# Fitting a minibinder to a Thalassospira UPF0102 protein

A leucine sits on a helix of UPF0102 protein TH19_00205, from Thalassospira, in a hydrophobic patch bordered by lysine and arginine. That patch is the target of a 93-residue minibinder. All structures and binding effects here are computed, and none is measured.

Target sequence: MPRTRRAPDKQSSRKRAEKAGRRAEILCALFLRLKGYRILATRYKSPVGEIDIIARRGKVLIGVEVKNRPDRDTALYALRPDQQNRIARTLAAYAGRIGHHGDMRFDLMIVRGIRVEHLSNAWHVS

Starting binder: PTLRDQIEDQRLEILLKVFDFFELVLAGKATKADARRTWREARADVRELARAAARAAGEDKSGAFQRFLQAVLEEAYELLGVLRRFVRFVESQ

Computed backbone of the complex, before any changes:
């Protein structure tokens, strides 16, 4: 008996959404590579929080949040203060672990399909 | 499978193949042979997708379906453009 056609279910839709999210993060990491960043981690998880991409260029360590559009304002709005704080704590802990003593920056990268918009310094730590 | 499903399956296969290469690039493991193979195969796959879309456009004339086909092809050609940048990146190493 050939496999019966499966109607899309919640599990299948979730798996497709997770794959799309992973593709968005891969694409952002690649564009950072083109800009001269060294990618230090993707989907970094720690007890204090998560960061989608950690990268470094020169003396600046960046924590990057990746968002799939619908638009820039929606992506910026979804970046809530508590998420900003968790990312900041996580990056600070990461920096301590690797001995990084330079500047830290927080960037937002917005993906629509395969198009990428990179917003440097999207929120402040100082 | 519907015409839409067939087009979506072809679209997805192209995305998966190209993003497998992108993962190799991120890992520092993409070879020049990987880049050349992926570029050649992706171009061939997009040409086949364009032919399938043209046939499907002749069979279902609805405006919604025509817009779907246009979006699929636009994505495919944008993906080839991005792929070319990373193929060149690998070949320059």

The binder's first helix lays Phe19, Phe22 and Leu26 along the target helix between Arg23 and Leu30. Its third helix reaches target Leu30, Phe31, Arg33 and Leu34, as well as Ile114 in a loop and Arg115 on a strand. Each design is made from, and compared with, the best so far, called the reference. Mutations are always in the binder.

Design 1. Phe22 rests against target Leu27 and Leu30, and Phe89 against target Arg33 and Leu34. What's the verdict on Phe22Val with Phe89Met? Prediction: Unfavourable, with much weaker binding. The binder has no reliable placement on the target. Lost aromatic packing is a plausible cause, though neither mutation can be blamed alone.

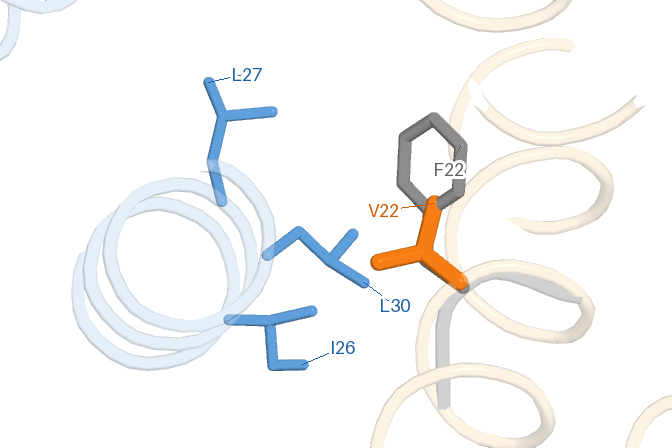
Phe22Val on the reference pose, with the old side chain gray, the new one orange, and target Ile26, Leu27 and Leu30 blue. Here and below, any dashes link polar atoms that lie close in one sampled model; the text goes by what most predictions agree on, which may be fewer bonds.

Design 2. Phe22Lys and Phe89Leu replace the same two rings that cover the target's leucines. Do they leave the target bound more firmly than the reference does? Prediction: No, far less firmly. Again, no convincing complex emerges. A charge among leucines is probably costly, but the change at 89 may contribute.

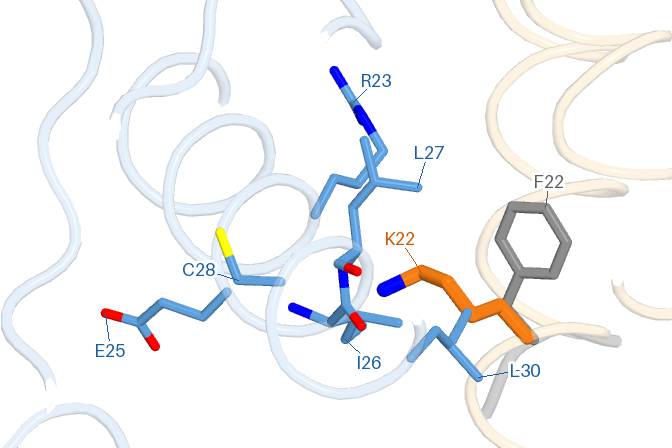
Phe22Lys on the reference pose, near target Ile26, Leu27 and Leu30.

Design 3. Phe19 touches target Arg23, Ile26 and Leu27, while Leu26 touches target Ile26, Ala29 and Leu30. What should Phe19Asp with Leu26Ile do to binding, if anything? Prediction: Probably weaken it. Asp19 forms a salt bridge with target Arg23 and still touches target Ile26, but loses Leu27. The new isoleucine keeps its predecessor's partners and adds target Ile39, and nearby binder residues gain contacts too. These gains may not repay the lost ring, although the two mutations cannot be separated.

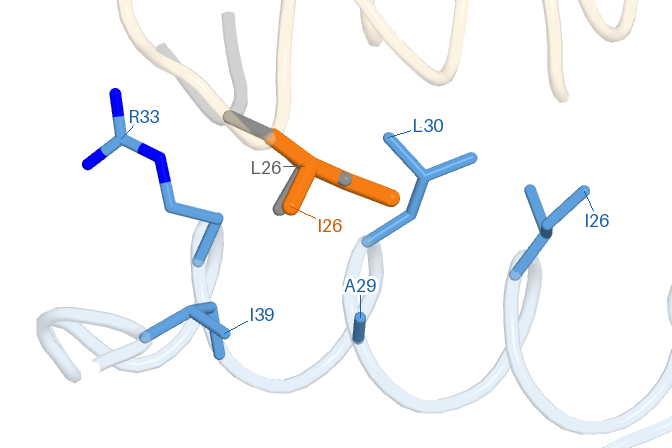
Leu26Ile among target Ile26, Ala29, Leu30, Arg33 and Ile39.

Design 4. Leu12 and Leu15, on the first helix, only graze target Arg23. Does Leu12Ser with Leu15Ile push affinity up or down? Prediction: Up. Ile15 now packs against that arginine, while Ser12 makes no lasting contact. The branched isoleucine may fit the arginine's hydrocarbon stem better, or serine may suit a peripheral position. Both mutations enter the reference.

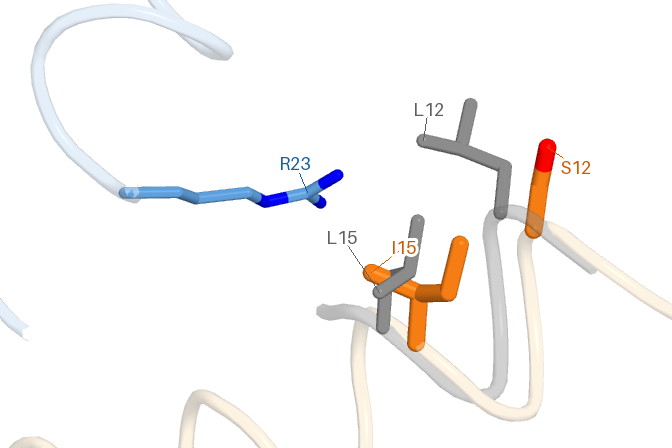
Leu15Ile and Leu12Ser beside target Arg23.

Design 5. Phe22Tyr adds a hydroxyl to the ring lying on target Leu27 and Leu30. Would the binder bind better or worse? Prediction: Much worse, apparently. Its position on the target becomes uncertain. The likely difficulty is burying a polar group against side chains that offer no hydrogen bond.

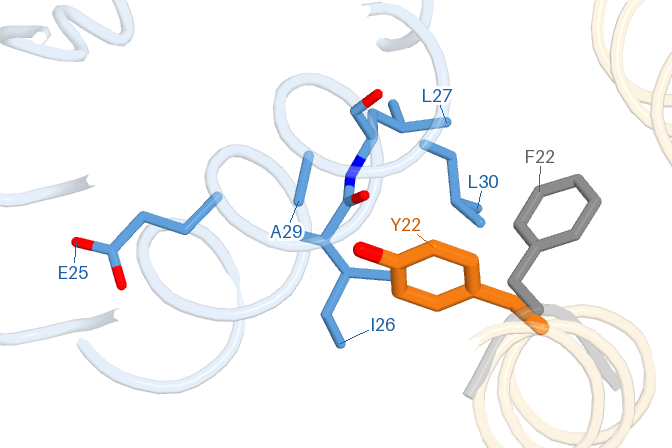
Phe22Tyr on the reference pose, near target Ile26, Leu27, Ala29 and Leu30.

Design 6. Phe22Trp offers those two target leucines a larger ring system. Would it make the binder better? Prediction: Probably not; it looks far worse. No dependable binding arrangement appears. Being aromatic seems insufficient here, and tryptophan may be too bulky for the space.

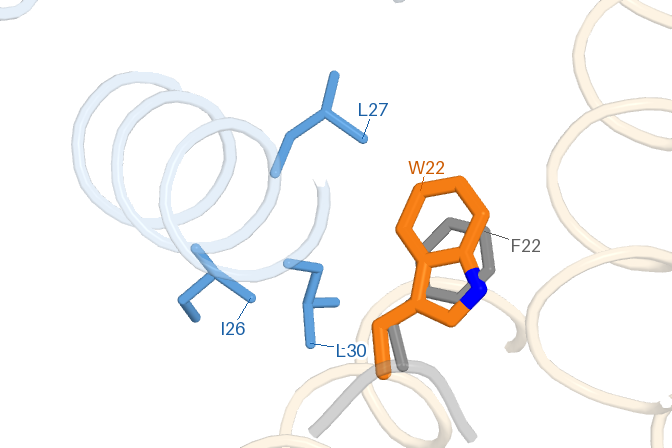
Phe22Trp beside target Ile26, Leu27 and Leu30.

Design 7. Ser12 has no regular partner on the target. What's the verdict on Ser12Glu? Prediction: Favourable, with improved binding. Glu12 forms salt bridges with target Lys19 and Arg23. Its longer, negatively charged side chain appears to reach a positive patch that serine leaves unused. Glu12 is carried forward.

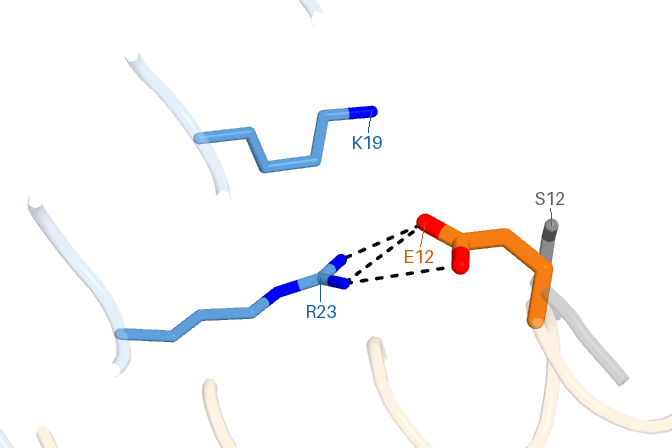
Ser12Glu with target Lys19 and Arg23.

Design 8. Phe19 covers target Arg23, Ile26 and Leu27, and Val82, on the third helix, meets target Phe31. Is the target held more firmly after Phe19Leu and Val82Ala? Prediction: No, much less firmly. The modelled complex is too uncertain to read contacts from. Both replacements are hydrophobic but smaller, so either could leave a gap in the packing.

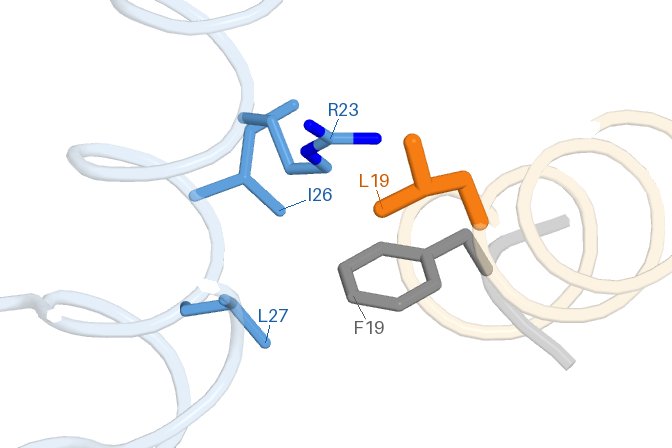
Phe19Leu beside target Arg23, Ile26 and Leu27.

Design 9. Phe22Glu puts an acid where the ring meets target Leu27 and Leu30. What would you expect that to do to binding strength? Prediction: Probably weaken it greatly. The binder finds no well-defined position. Although the site has positive borders, this spot is nonpolar, and a carboxylate would presumably shed water with little compensation.

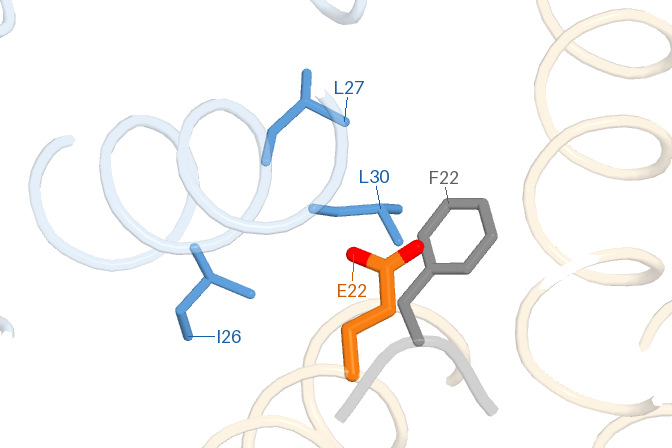
Phe22Glu near target Ile26, Leu27 and Leu30.

Design 10. On the third helix, Glu78 touches target Ile114 and forms a salt bridge with Arg115, while Phe86 lies on target Leu30 and Leu34. Does Glu78Lys with Phe86Arg move affinity up or down? Prediction: Sharply down. No trustworthy pose remains. Lys78 may repel the target's arginine, Arg86 may bring charge onto its leucines, or both.

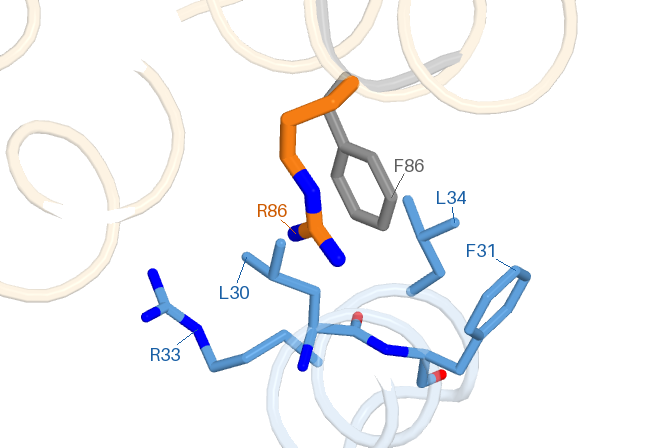
Phe86Arg on the reference pose, with target Leu30, Phe31, Arg33 and Leu34.

Design 11. Ala27 on the first helix and Ala76 on the third make no consistent target contact. Would binding be better or worse after Ala27Ser and Ala76Met? Prediction: Neither, it should be similar. The new side chains do not engage the target either, which likely explains the indifference. The reference keeps both alanines.

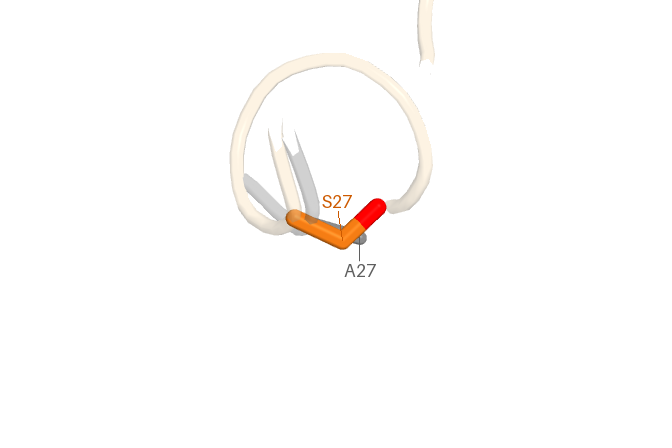
Ala27Ser, with no target residue close enough to draw.

Design 12. Glu12 pairs with target Lys19 and Arg23. Would Glu12Trp improve the binder? Prediction: Probably not; it looks much worse. Trp12 lies against target Arg16 and Ala20, and both salt bridges disappear. Binder Ile15 also loses target Arg23, while binder Arg11 comes near that like charge. New contacts from binder Asp9 to target Arg16 and binder Leu16 to target Lys19 apparently cannot offset these changes.

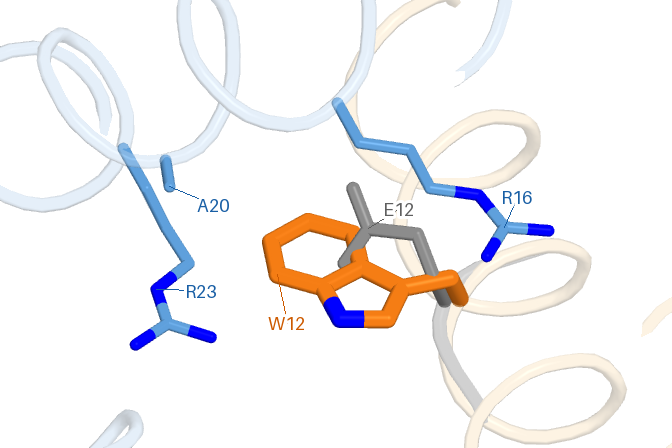
Glu12Trp with target Arg16, Ala20 and Arg23, the old binder laid onto the new pose.

Design 13. Phe19 spans target Arg23, Ile26 and Leu27. What's the verdict on Phe19Met? Prediction: Unfavourable, with far weaker binding. Met19 retains target Arg23 and Leu27 but loses Ile26. A slim, flexible chain probably cannot cover the patch as the broad ring does, which also fits the paired designs containing aspartate or leucine here.

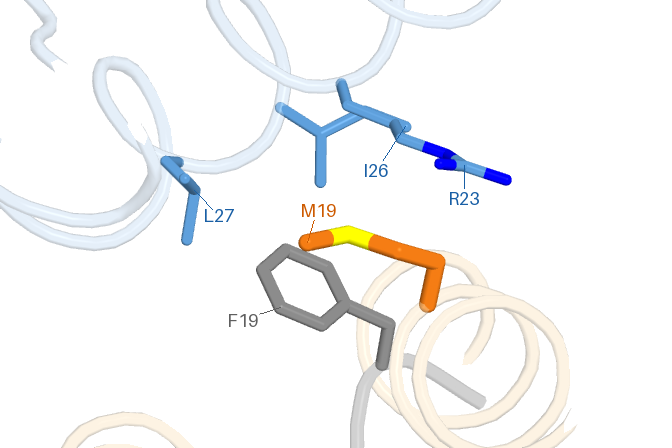
Phe19Met with target Arg23, Ile26 and Leu27.

Design 14. Leu16, on the first helix, just brushes target Arg23. Does Leu16Tyr give a firmer hold than the reference? Prediction: No, about as firm. Tyrosine likewise skims the arginine, so its ring seems to add little. A salt bridge between binder Glu23 and target Arg22 disappears without evident cost. Leu16 stays.

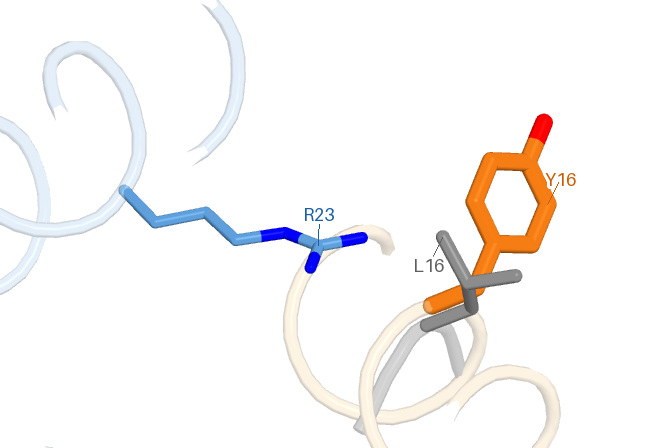
Leu16Tyr near target Arg23.

Design 15. In the reference, binder Glu23 makes that bridge to target Arg22 and leans on target Ile26. What should Glu23Arg do to binding, if anything? Prediction: Probably nothing. The new arginine loses the bridge but keeps the packing. This suggests that the charge pair is worth little, perhaps because water competes for it. Glu23 is retained.

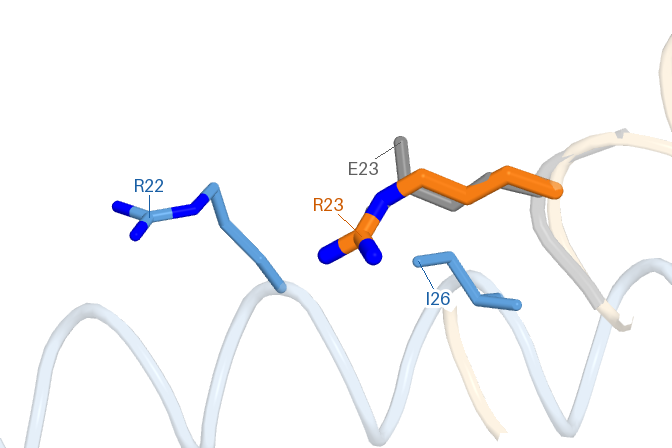
Glu23Arg with target Arg22 and Ile26.

Design 16. Phe86Ala removes the third-helix ring that touches target Leu30 and Leu34. Does it push affinity up or down? Prediction: Up. Ala86 still reaches target Leu30. Relative to the reference, binder Phe19 gains target Ile114 and binder Phe89 gains target Arg33, while binder Leu26 loses target Leu30. Removing bulk may let the helices settle into a better fit. Ala86 joins the reference.

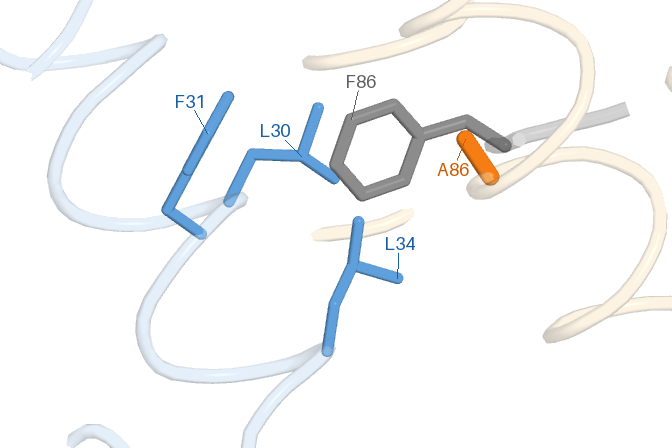
Phe86Ala beside target Leu30, Phe31 and Leu34.

Design 17. Pro1, in the binder's opening loop, has no persistent target contact. Would the binder bind better or worse after Pro1Met? Prediction: Neither, it should be much the same. Methionine finds no steady partner either, so this end probably contributes little. Pro1 stays.

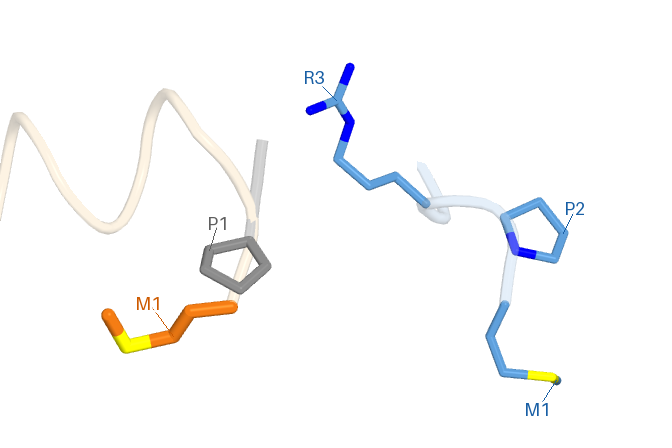
Pro1Met with target Met1, Pro2 and Arg3.

Design 18. Thr2, in the same loop, also lacks a stable target contact. Would Thr2Asp make the binder better? Prediction: Probably not; it looks unchanged. Asp2 forms no lasting interaction with the target, suggesting that added negative charge needs a well-placed partner to help. The mutation is not kept.

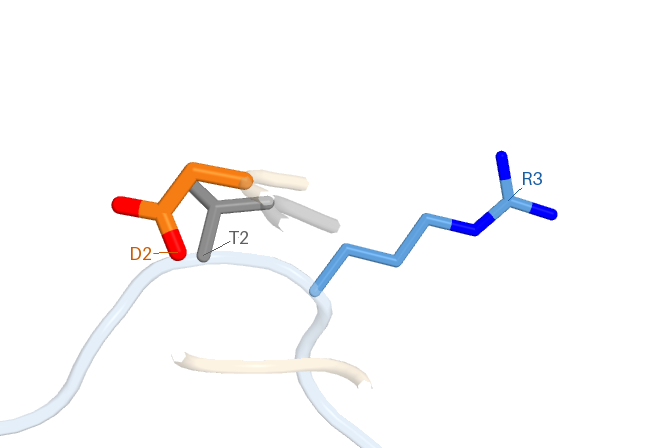
Thr2Asp with target Arg3.

Design 19. Glu78 lies against target Ile114 and Arg115 and forms a salt bridge with the latter. What's the verdict on Glu78Leu? Prediction: Neutral, with binding about unchanged. Leu78 touches both residues without the bridge. Packing may matter more than charge here, or extra hydrophobic contact may replace the lost attraction. Glu78 remains.

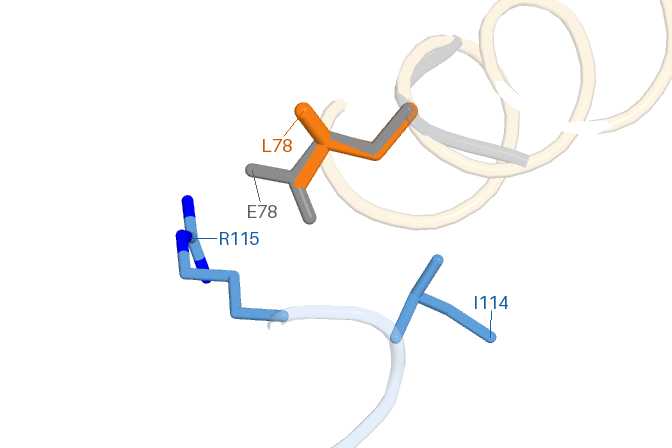
Glu78Leu beside target Ile114 and Arg115.

The best overall is design 16. It differs from the start by Leu12Glu, Leu15Ile and Phe86Ala, and is predicted to bind far better, with a confidently modelled interface.

Final binder: PTLRDQIEDQREEIILKVFDFFELVLAGKATKADARRTWREARADVRELARAAARAAGEDKSGAFQRFLQAVLEEAYELLGVLRRAVRFVESQ

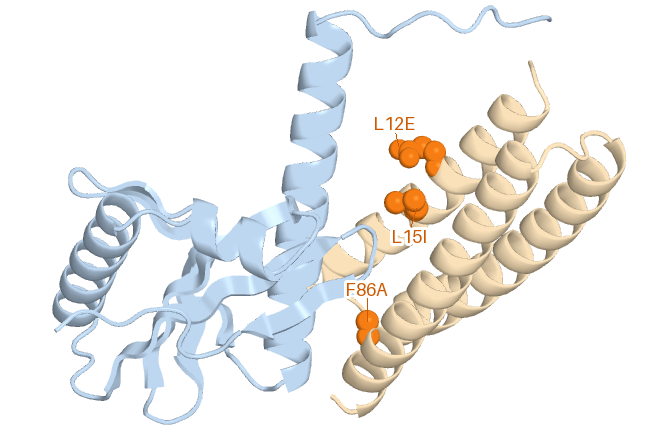
The final complex, with the target pale blue, the binder pale orange, and Leu12Glu, Leu15Ile and Phe86Ala as orange spheres.

What does this target want from a binder? The predictions favour phenylalanines at binder positions 19 and 22, together covering target Ile26, Leu27 and Leu30. Every design that replaces either fares worse, even with another aromatic at 22. Beside this core, they favour glutamate at 12 to pair with target Lys19 and Arg23. Ile15 packs on the same arginine, though its own benefit is not isolated.

On the third helix, the predictions prefer small alanine to phenylalanine at 86 and accept either glutamate or leucine at 78. The best design also keeps Val82 on target Phe31 and Phe89 on target Arg33 and Leu34, positions varied only in paired mutations. The changes to avoid are charged, polar or differently sized replacements for the two core rings, bulky tryptophan at 12, and positive charges at 78 and 86 together.